Side-chain preferences of a minibinder against a Lactobacillaceae DUF3800 domain-containing protein

Target sequence: MSKKFVYIDESGNFGSDGRYFTIAAIEVSESNHQKLIRNMRRITGQVKRNFPSIATSLGEVKAANSDIVIREYVIRKIVNSYFVVRYITVDLTKIDSKLLENQNILYNYLVSYIVKPVIKHLGDGDRLEFYIDERNQAVKNGFNIDEYIKHLAWFEMKKYTLGIEVKSVKSHKFEGIQVADFIAHAIQCKFEYNYEPFLDKIRPRIGTRQHFPYKEFGK

Starting minibinder, 67 residues: MRELTDFMEKHLKEYTKDISNIDKKIEKAKKEYKEKFGLEDKEKLEKFTIFLTRFRALYNIDKKEQQ

Modelled complex:
């Protein structure tokens, strides 16, 4: 019997001016979970102590509010922790307009690419906890991501007794989401701004790398 | 401002490849900044100064943690 934790966050959205959209999942084993949490708390704590104005009103250090020096520091330090990054980046300019009209279907389909590899190696009696930022499009727009993940695991992948919990959480209270925030943003920077050094630092942790649509991506 | 962002990203990449002689690298970056942008644009100069100050602070913290 094993247990895994998965933290999911996004960079970009379907309605933005940007070309790309990224969903990133941070998969961490039960044995490494608390170390990841402590490490991220220490890292963001150093940022807040030295640069208190960078934190939000709720005391969170977010990638979008951090300059490139702070983002580099956070990424450089957190990749020393043990976790797996699974991500999918979408080229929104190459998505069929009919599919773009159905954001619920599109979003859940994209999530399947990063969740299936996590589920594939789990068996009966294992447990899986997903944490999703309550501000993510899947939660705000009611895409039923909880029901979708459970249906995918239990019925499509035939993991009938896999224990699955999906929790919508506030990011300032959950360091795992904060890790996912910085990771998703770092990946997005490669595609949206052609700045690859953050992704280069993450590369040893990448277990899943998907570009959608496969044939048309980046062209 | 895009040019300044590209400039800072270039230097950040160089700093993280080799952290030796960081004081010399910072002085080199100050010289190159002056040559490329001049000192008249106060907004750009402030952003560049914050970049260098934050980098040195975080680098020193990181170095202590690595021993």
């Amino acid at each position: 019997m094993s247990k895994k934790f998965v933290y999911i966050d996004e960079s970009g959205n379907f309605g933005s001016d940007g070309r790309y959209f990224t969903i990133a999942a941070i998969e961490v084993s039960e044995s490494n979970h608390q170390k990841l949490i402590r490490n991220m708390r220490r890292i963001t704590g150093q940022v807040k102590r030295n640069f208190p104005s960078i934190a939000t009103s709720l005391g969170e250090v977010k990638a979008a509010n951090s300059d490139i020096v702070i983002r580099e520091y956070v990424i450089r330090k957190i990749v020393n922790s043990y976790f797996v990054v699974r991500y999918i980046t979408v080229d929104l300019t190459k998505i069929d307009s009919k599919l773009l009209e159905n954001q619920n279907i599109l979003y859940n389909y994209l999530v399947s690419y990063i969740v299936k590899p996590v589920i594939k190696h789990l068996g009966d009696g294992d447990r899986l906890e997903f944490y999703i930022d309550e501000r993510n499009q899947a939660v705000k727009n009611g895409f039923n991501i909880d029901e979708y993940i459970k249906h995918l695991a239990w019925f499509e992948m035939k993991k009938y007794t896999l224990g699955i919990e999906v929790k919508s959480v506030k990011s300032h209270k959950f360091e795992g989401i904060q890790v996912a925030d910085f990771i998703a943003h770092a990946i997005q920077c490669k595609f949206e701004y052609n700045y690859e050094p953050f992704l280069d630092k993450i590369r040893p942790r990448i277990g899943t790398r998907q570009h959608f649509p496969y044939k048309e991506f980046g062209k | 401002m895009r040019e300044l962002t590209d400039f800072m990203e270039k230097h950040l990449k160089e700093y993280t490849k080799d952290i030796s002689n960081i004081d010399k690298k910072i002085e080199k970056a100050k010289k190159e900044y002056k040559e490329k942008f001049g000192l008249e644009d106060k907004e750009k100069l402030e952003k560049f100064t914050i970049f260098l100050t934050r980098f040195r602070a975080l680098y020193n913290i990181d170095k202590k943690e690595q021993q």

The site on the DUF3800 protein was mostly helical. Target residues I68 to K77 ran through its middle, flanked by N50 and the loop residues F51, S53 and D67 on one side and by C189 to F198 on the other. The binder met it with helix 1, through E9, L12, K13 and T16, and with helix 3, from F51 to E65. Both chains had an F51, so the chain is specified for each. All structures and binding effects described here were computed, and none was measured.

The starting design served as the first parent sequence. E65->Y replaced a helix 3 glutamate that formed salt bridges with target R42 and K77. Predicted affinity decreased, and the design could not be placed reliably on the target. Losing a negative charge beside two basic residues was the likely cost.

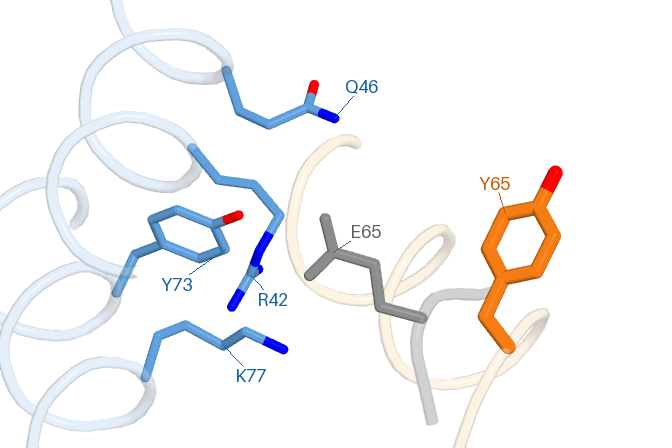
E65->Y laid onto the parent's pose near target R42, Q46, Y73 and K77, with the old side chain gray, the new one orange and target residues blue. Throughout, dashed lines are the polar contacts of just the one model drawn; some don't hold up in repeat predictions, and the text doesn't count them.

In helix 1, T16->D changed a threonine that rested against target E72. This design scored about level with the parent sequence, which was retained. Its pose was uncertain, so contacts could not explain why an acid was tolerated near E72.

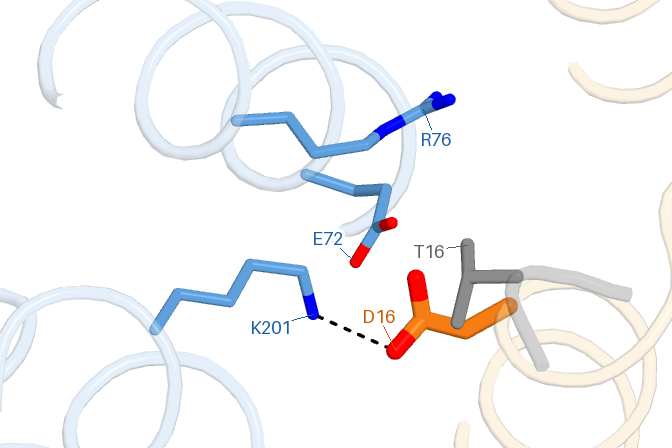
T16->D with target E72, R76 and K201.

D62->E added a methylene to the helix 3 aspartate that lay against target R76 and K77 and formed salt bridges with both. The design scored below the parent sequence and had no well-defined binding mode. Since the charge was unchanged, the reach of the carboxylate probably mattered.

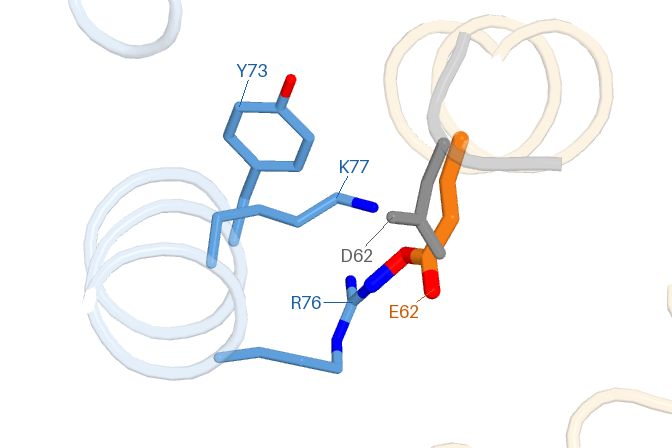
D62->E beside target Y73, R76 and K77.

Binder F51, in helix 3, leaned on target V69, and F51->E exchanged its ring for an acid. Predicted affinity decreased. No dependable pose emerged, but a carboxylate would be a poor partner for valine and might also be repelled by nearby target D67.

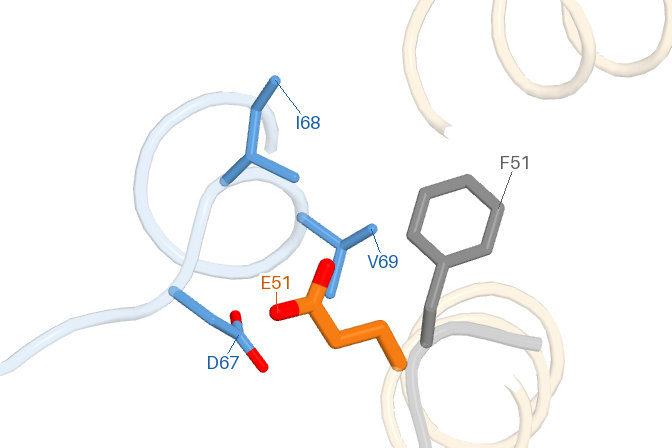
Binder F51->E with target D67, I68 and V69.

T16->N put an amide in place of the threonine touching target E72. Predicted affinity was essentially unchanged, and threonine stayed. The asparagine hydrogen-bonded to E72, while binder I61 gained contact with target Y73, binder F55 lost target V69, and binder L58 lost target F51 and I70. These shifts may have offset one another, or position 16 may simply have contributed little.

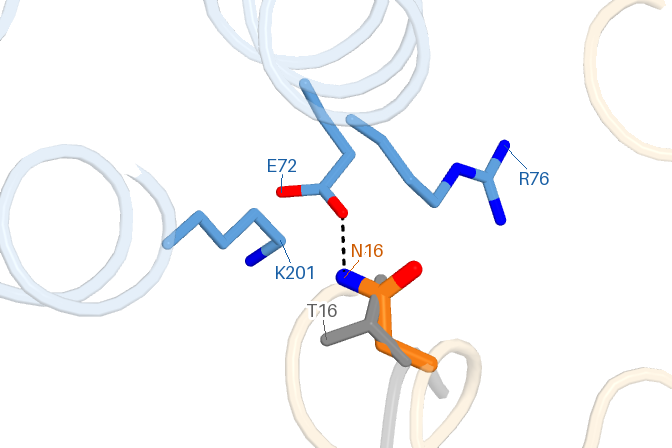
T16->N near target E72, R76 and K201.

R54->N shortened a helix 3 residue that lay against target F51, D67 and I70 and made a salt bridge with D67. Predicted affinity increased greatly, and this design became the parent sequence. The asparagine hydrogen-bonded to target D67 and packed against target F51 and V69, suggesting that a compact polar group fitted beside the loops better than a long charged one. Elsewhere, binder R2, L12 and T53 picked up target Y193, V69 and P52, respectively, while binder F55, L58 and I61 lost their packing against V69, I70 and Q46. Some of the benefit may therefore have come from the binder settling differently.

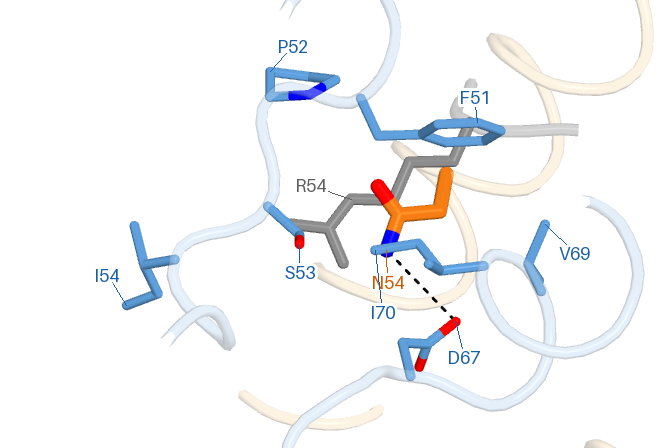
R54->N among target F51, P52, S53, D67, V69 and I70.

In the new parent sequence, L58 of helix 3 sat among target F51, V69, Y73 and R76. With L58->F, the design scored far below its parent. The phenylalanine kept those neighbors and reached target E72, but binder T53 lost target P52. The ring was probably too bulky for the space, despite touching more of the target.

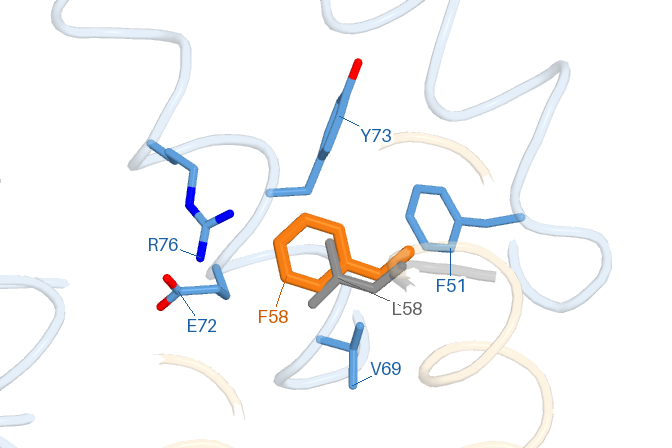
L58->F with target F51, V69, E72, Y73 and R76.

F51->S put a small polar residue in place of the binder ring, which now covered target I68 and V69. Predicted affinity decreased sharply, and the binder's placement became uncertain. Together with the glutamate result, this suggested that these aliphatic target residues needed a hydrophobic partner.

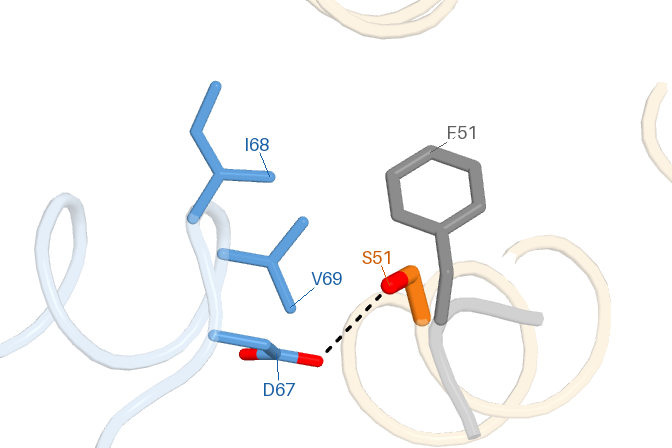
Binder F51->S beside target D67, I68 and V69.

Y15->Q altered a helix 1 tyrosine that only grazed target R76. The design scored below the parent sequence, and the glutamine made no consistent contact with the target. So marginal a contact hardly explained the loss; the tyrosine may have helped support the binder's own fold.

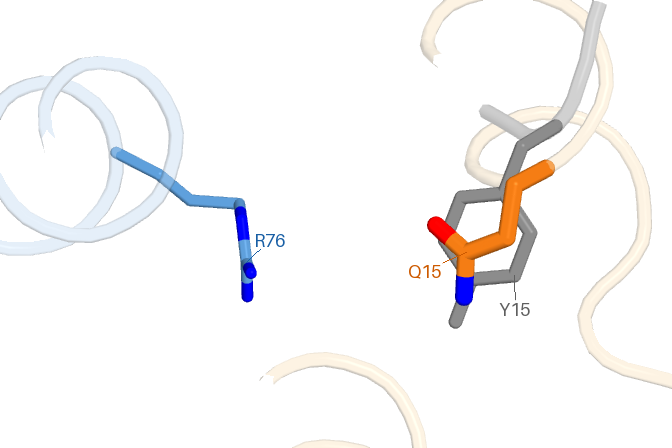
Y15->Q near target R76.

N54->L substituted a nonpolar side chain of similar size for the asparagine that touched target F51 and V69 and hydrogen-bonded to D67. A large decrease in predicted affinity followed, with no trustworthy pose. Leucine cannot donate a side-chain hydrogen bond, so it may have shielded D67 from water without offering it a partner.

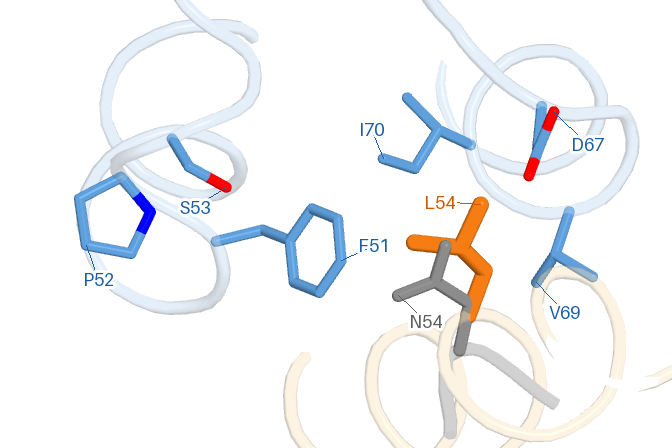
N54->L among target F51, P52, S53, D67, V69 and I70.

Binder L12, in helix 1, contacted target I68, V69 and E72, and L12->V trimmed it by one carbon. The design scored about the same as the parent sequence and was not carried forward. Valine gave up V69 but still reached I68 and E72, which was apparently enough.

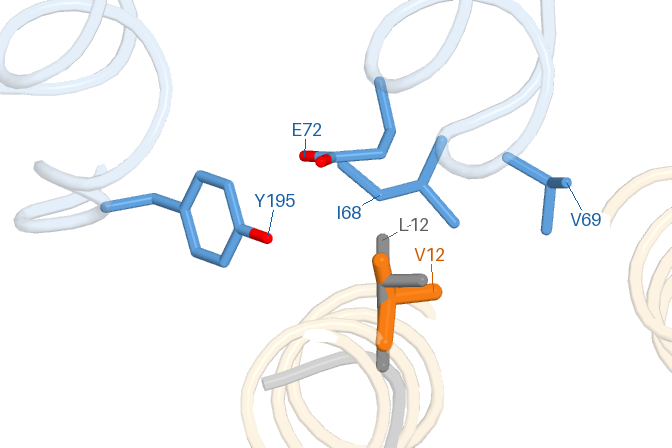
L12->V with target I68, V69, E72 and Y195.

One turn earlier in that helix, E9->F replaced a glutamate lying against target I68 and Y195. Predicted affinity increased, and the substitution joined R54->N in the parent sequence. The phenylalanine kept both contacts and added target C189, Y193 and F198, a largely hydrophobic, aromatic patch that presumably suited a ring better than a charge. Binder R2 also gained a hydrogen bond to the backbone of target E192, and binder T5 and L12 met target Y193 and F198, respectively. Binder T53 lost contact with target P52.

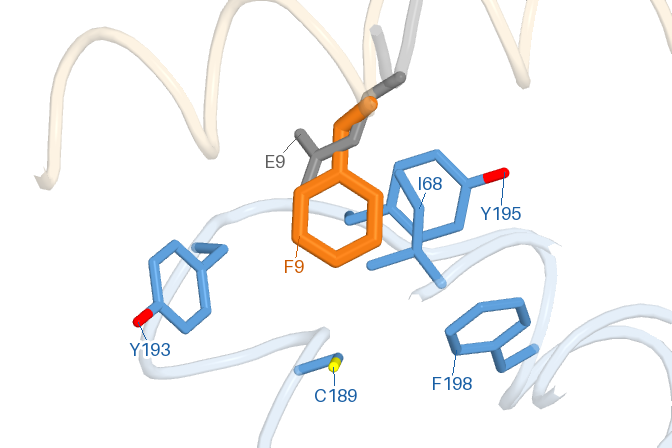
E9->F with target I68, C189, Y193, Y195 and F198.

L12->A left only a methyl group where the binder's leucine now touched target I68, V69, E72 and F198. This design scored far below the parent sequence. The alanine contacted only target Y195, and binder F51 lost target I68. A new salt bridge from binder K13 to target E196 and renewed packing of binder F55 against target V69 did not compensate. Alanine was probably too small to cover the surface that leucine, and earlier valine, had reached.

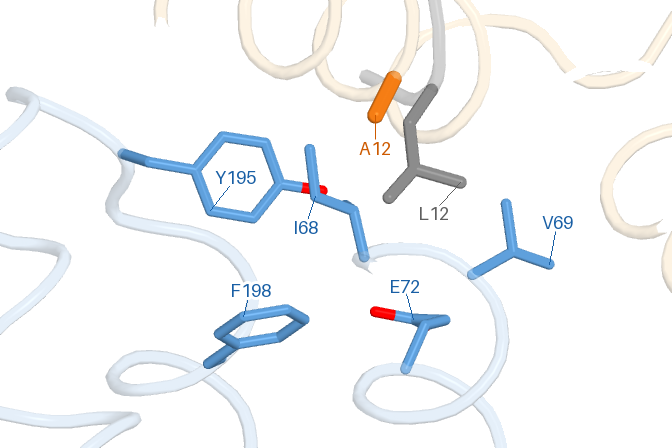
L12->A near target I68, V69, E72, Y195 and F198.

In helix 3, F55->L changed a phenylalanine that merely brushed target V69. The design scored above the parent sequence and took its place. Leucine packed against V69, while binder L12 lost its own contact with that residue. The smaller, branched side chain seemed to fit against the valine more readily than the flat ring had.

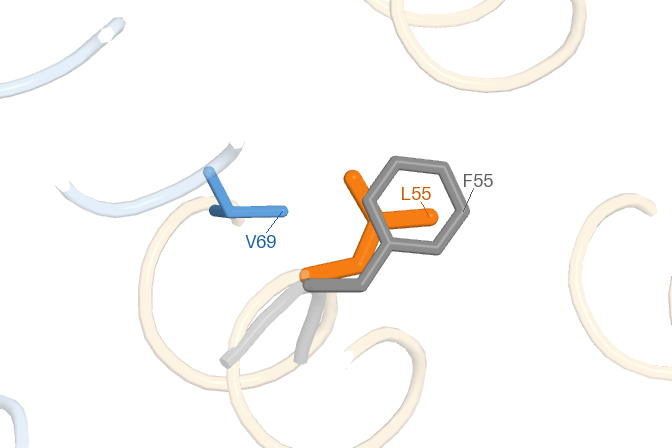
F55->L beside target V69.

I50->T introduced a hydroxyl at a helix 3 position in only glancing contact with target S53. Predicted affinity held about steady, and isoleucine was kept. Threonine touched S53 just as lightly, consistent with a peripheral position where polarity mattered little.

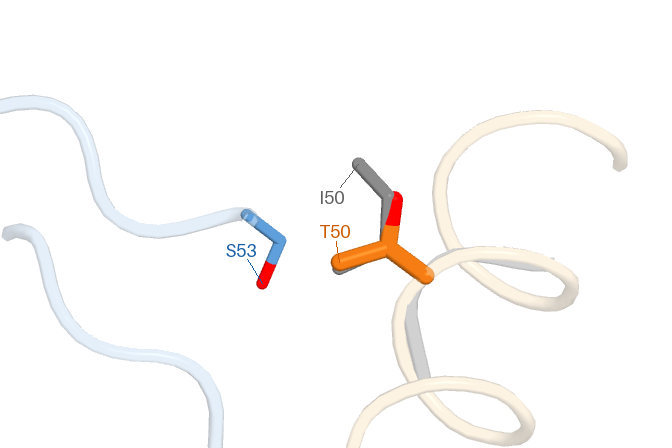
I50->T beside target S53.

By now binder N54 lay against target F51, V69 and I70 and hydrogen-bonded to S53 and D67. The N54->H design scored on a par with the parent sequence, which stayed as it was. Histidine retained that packing and the D67 hydrogen bond, added packing against target P52 and D67, and bonded to the P52 backbone in place of S53. Its ability to satisfy D67 without the length of arginine probably explained why it matched asparagine.

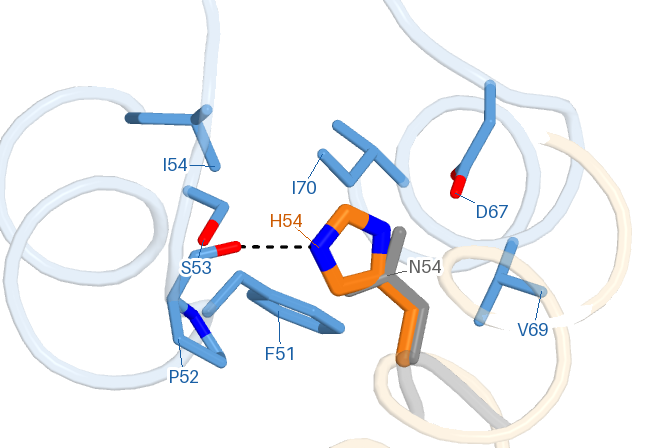
N54->H among target F51, P52, S53, D67, V69 and I70.

L58->W placed an indole where the binder's leucine met target F51, V69, Y73 and R76. Predicted affinity decreased steeply. Like phenylalanine, tryptophan kept these contacts and extended to target E72, and here binder D62 lost its salt bridge with R76. Both aromatic results pointed to a space too confined for a ring.

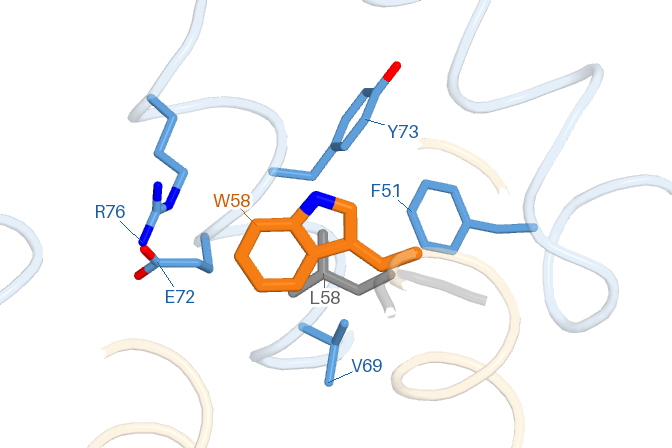
L58->W with target F51, V69, E72, Y73 and R76.

The best design of the series carried E9->F/R54->N/F55->L. It scored far above the starting design, and its interface was predicted with confidence.

Its sequence: MRELTDFMFKHLKEYTKDISNIDKKIEKAKKEYKEKFGLEDKEKLEKFTIFLTNLRALYNIDKKEQQ

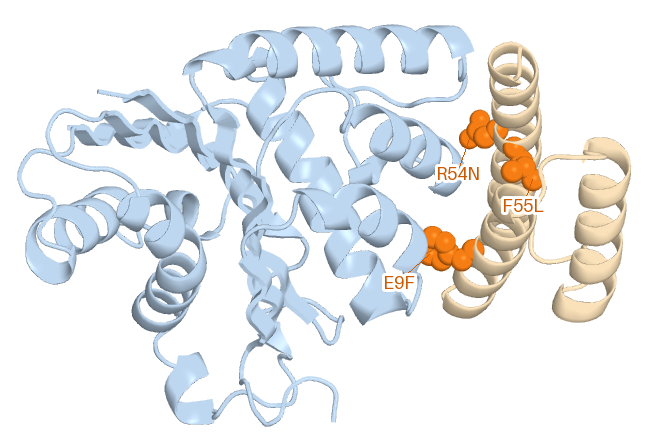
The whole final complex, with the target pale blue, the binder pale orange and the side chains of E9->F/R54->N/F55->L as orange spheres.

On binder helix 1, the predictions favored hydrophobic cover for target I68 and the neighboring aromatic patch: phenylalanine at position 9, against target Y193, Y195 and F198, and an aliphatic residue larger than alanine at 12. Tyrosine was preferred to glutamine at 15, for unclear reasons, while 16 tolerated the small polar residues tried.

On helix 3, they favored phenylalanine at 51 and leucines at 55 and 58, all gathered around target V69. Position 54 did best with asparagine or histidine, polar residues able to hydrogen-bond to target D67, whereas 50 accepted either isoleucine or threonine. Aspartate at 62 and glutamate at 65 supplied the charges for target R76 and K77. The choices to avoid, by these predictions, were alanine at 12, a polar residue at 51, arginine or leucine at 54, an aromatic ring at 58, a longer acid at 62, and tyrosine in place of the acid at 65.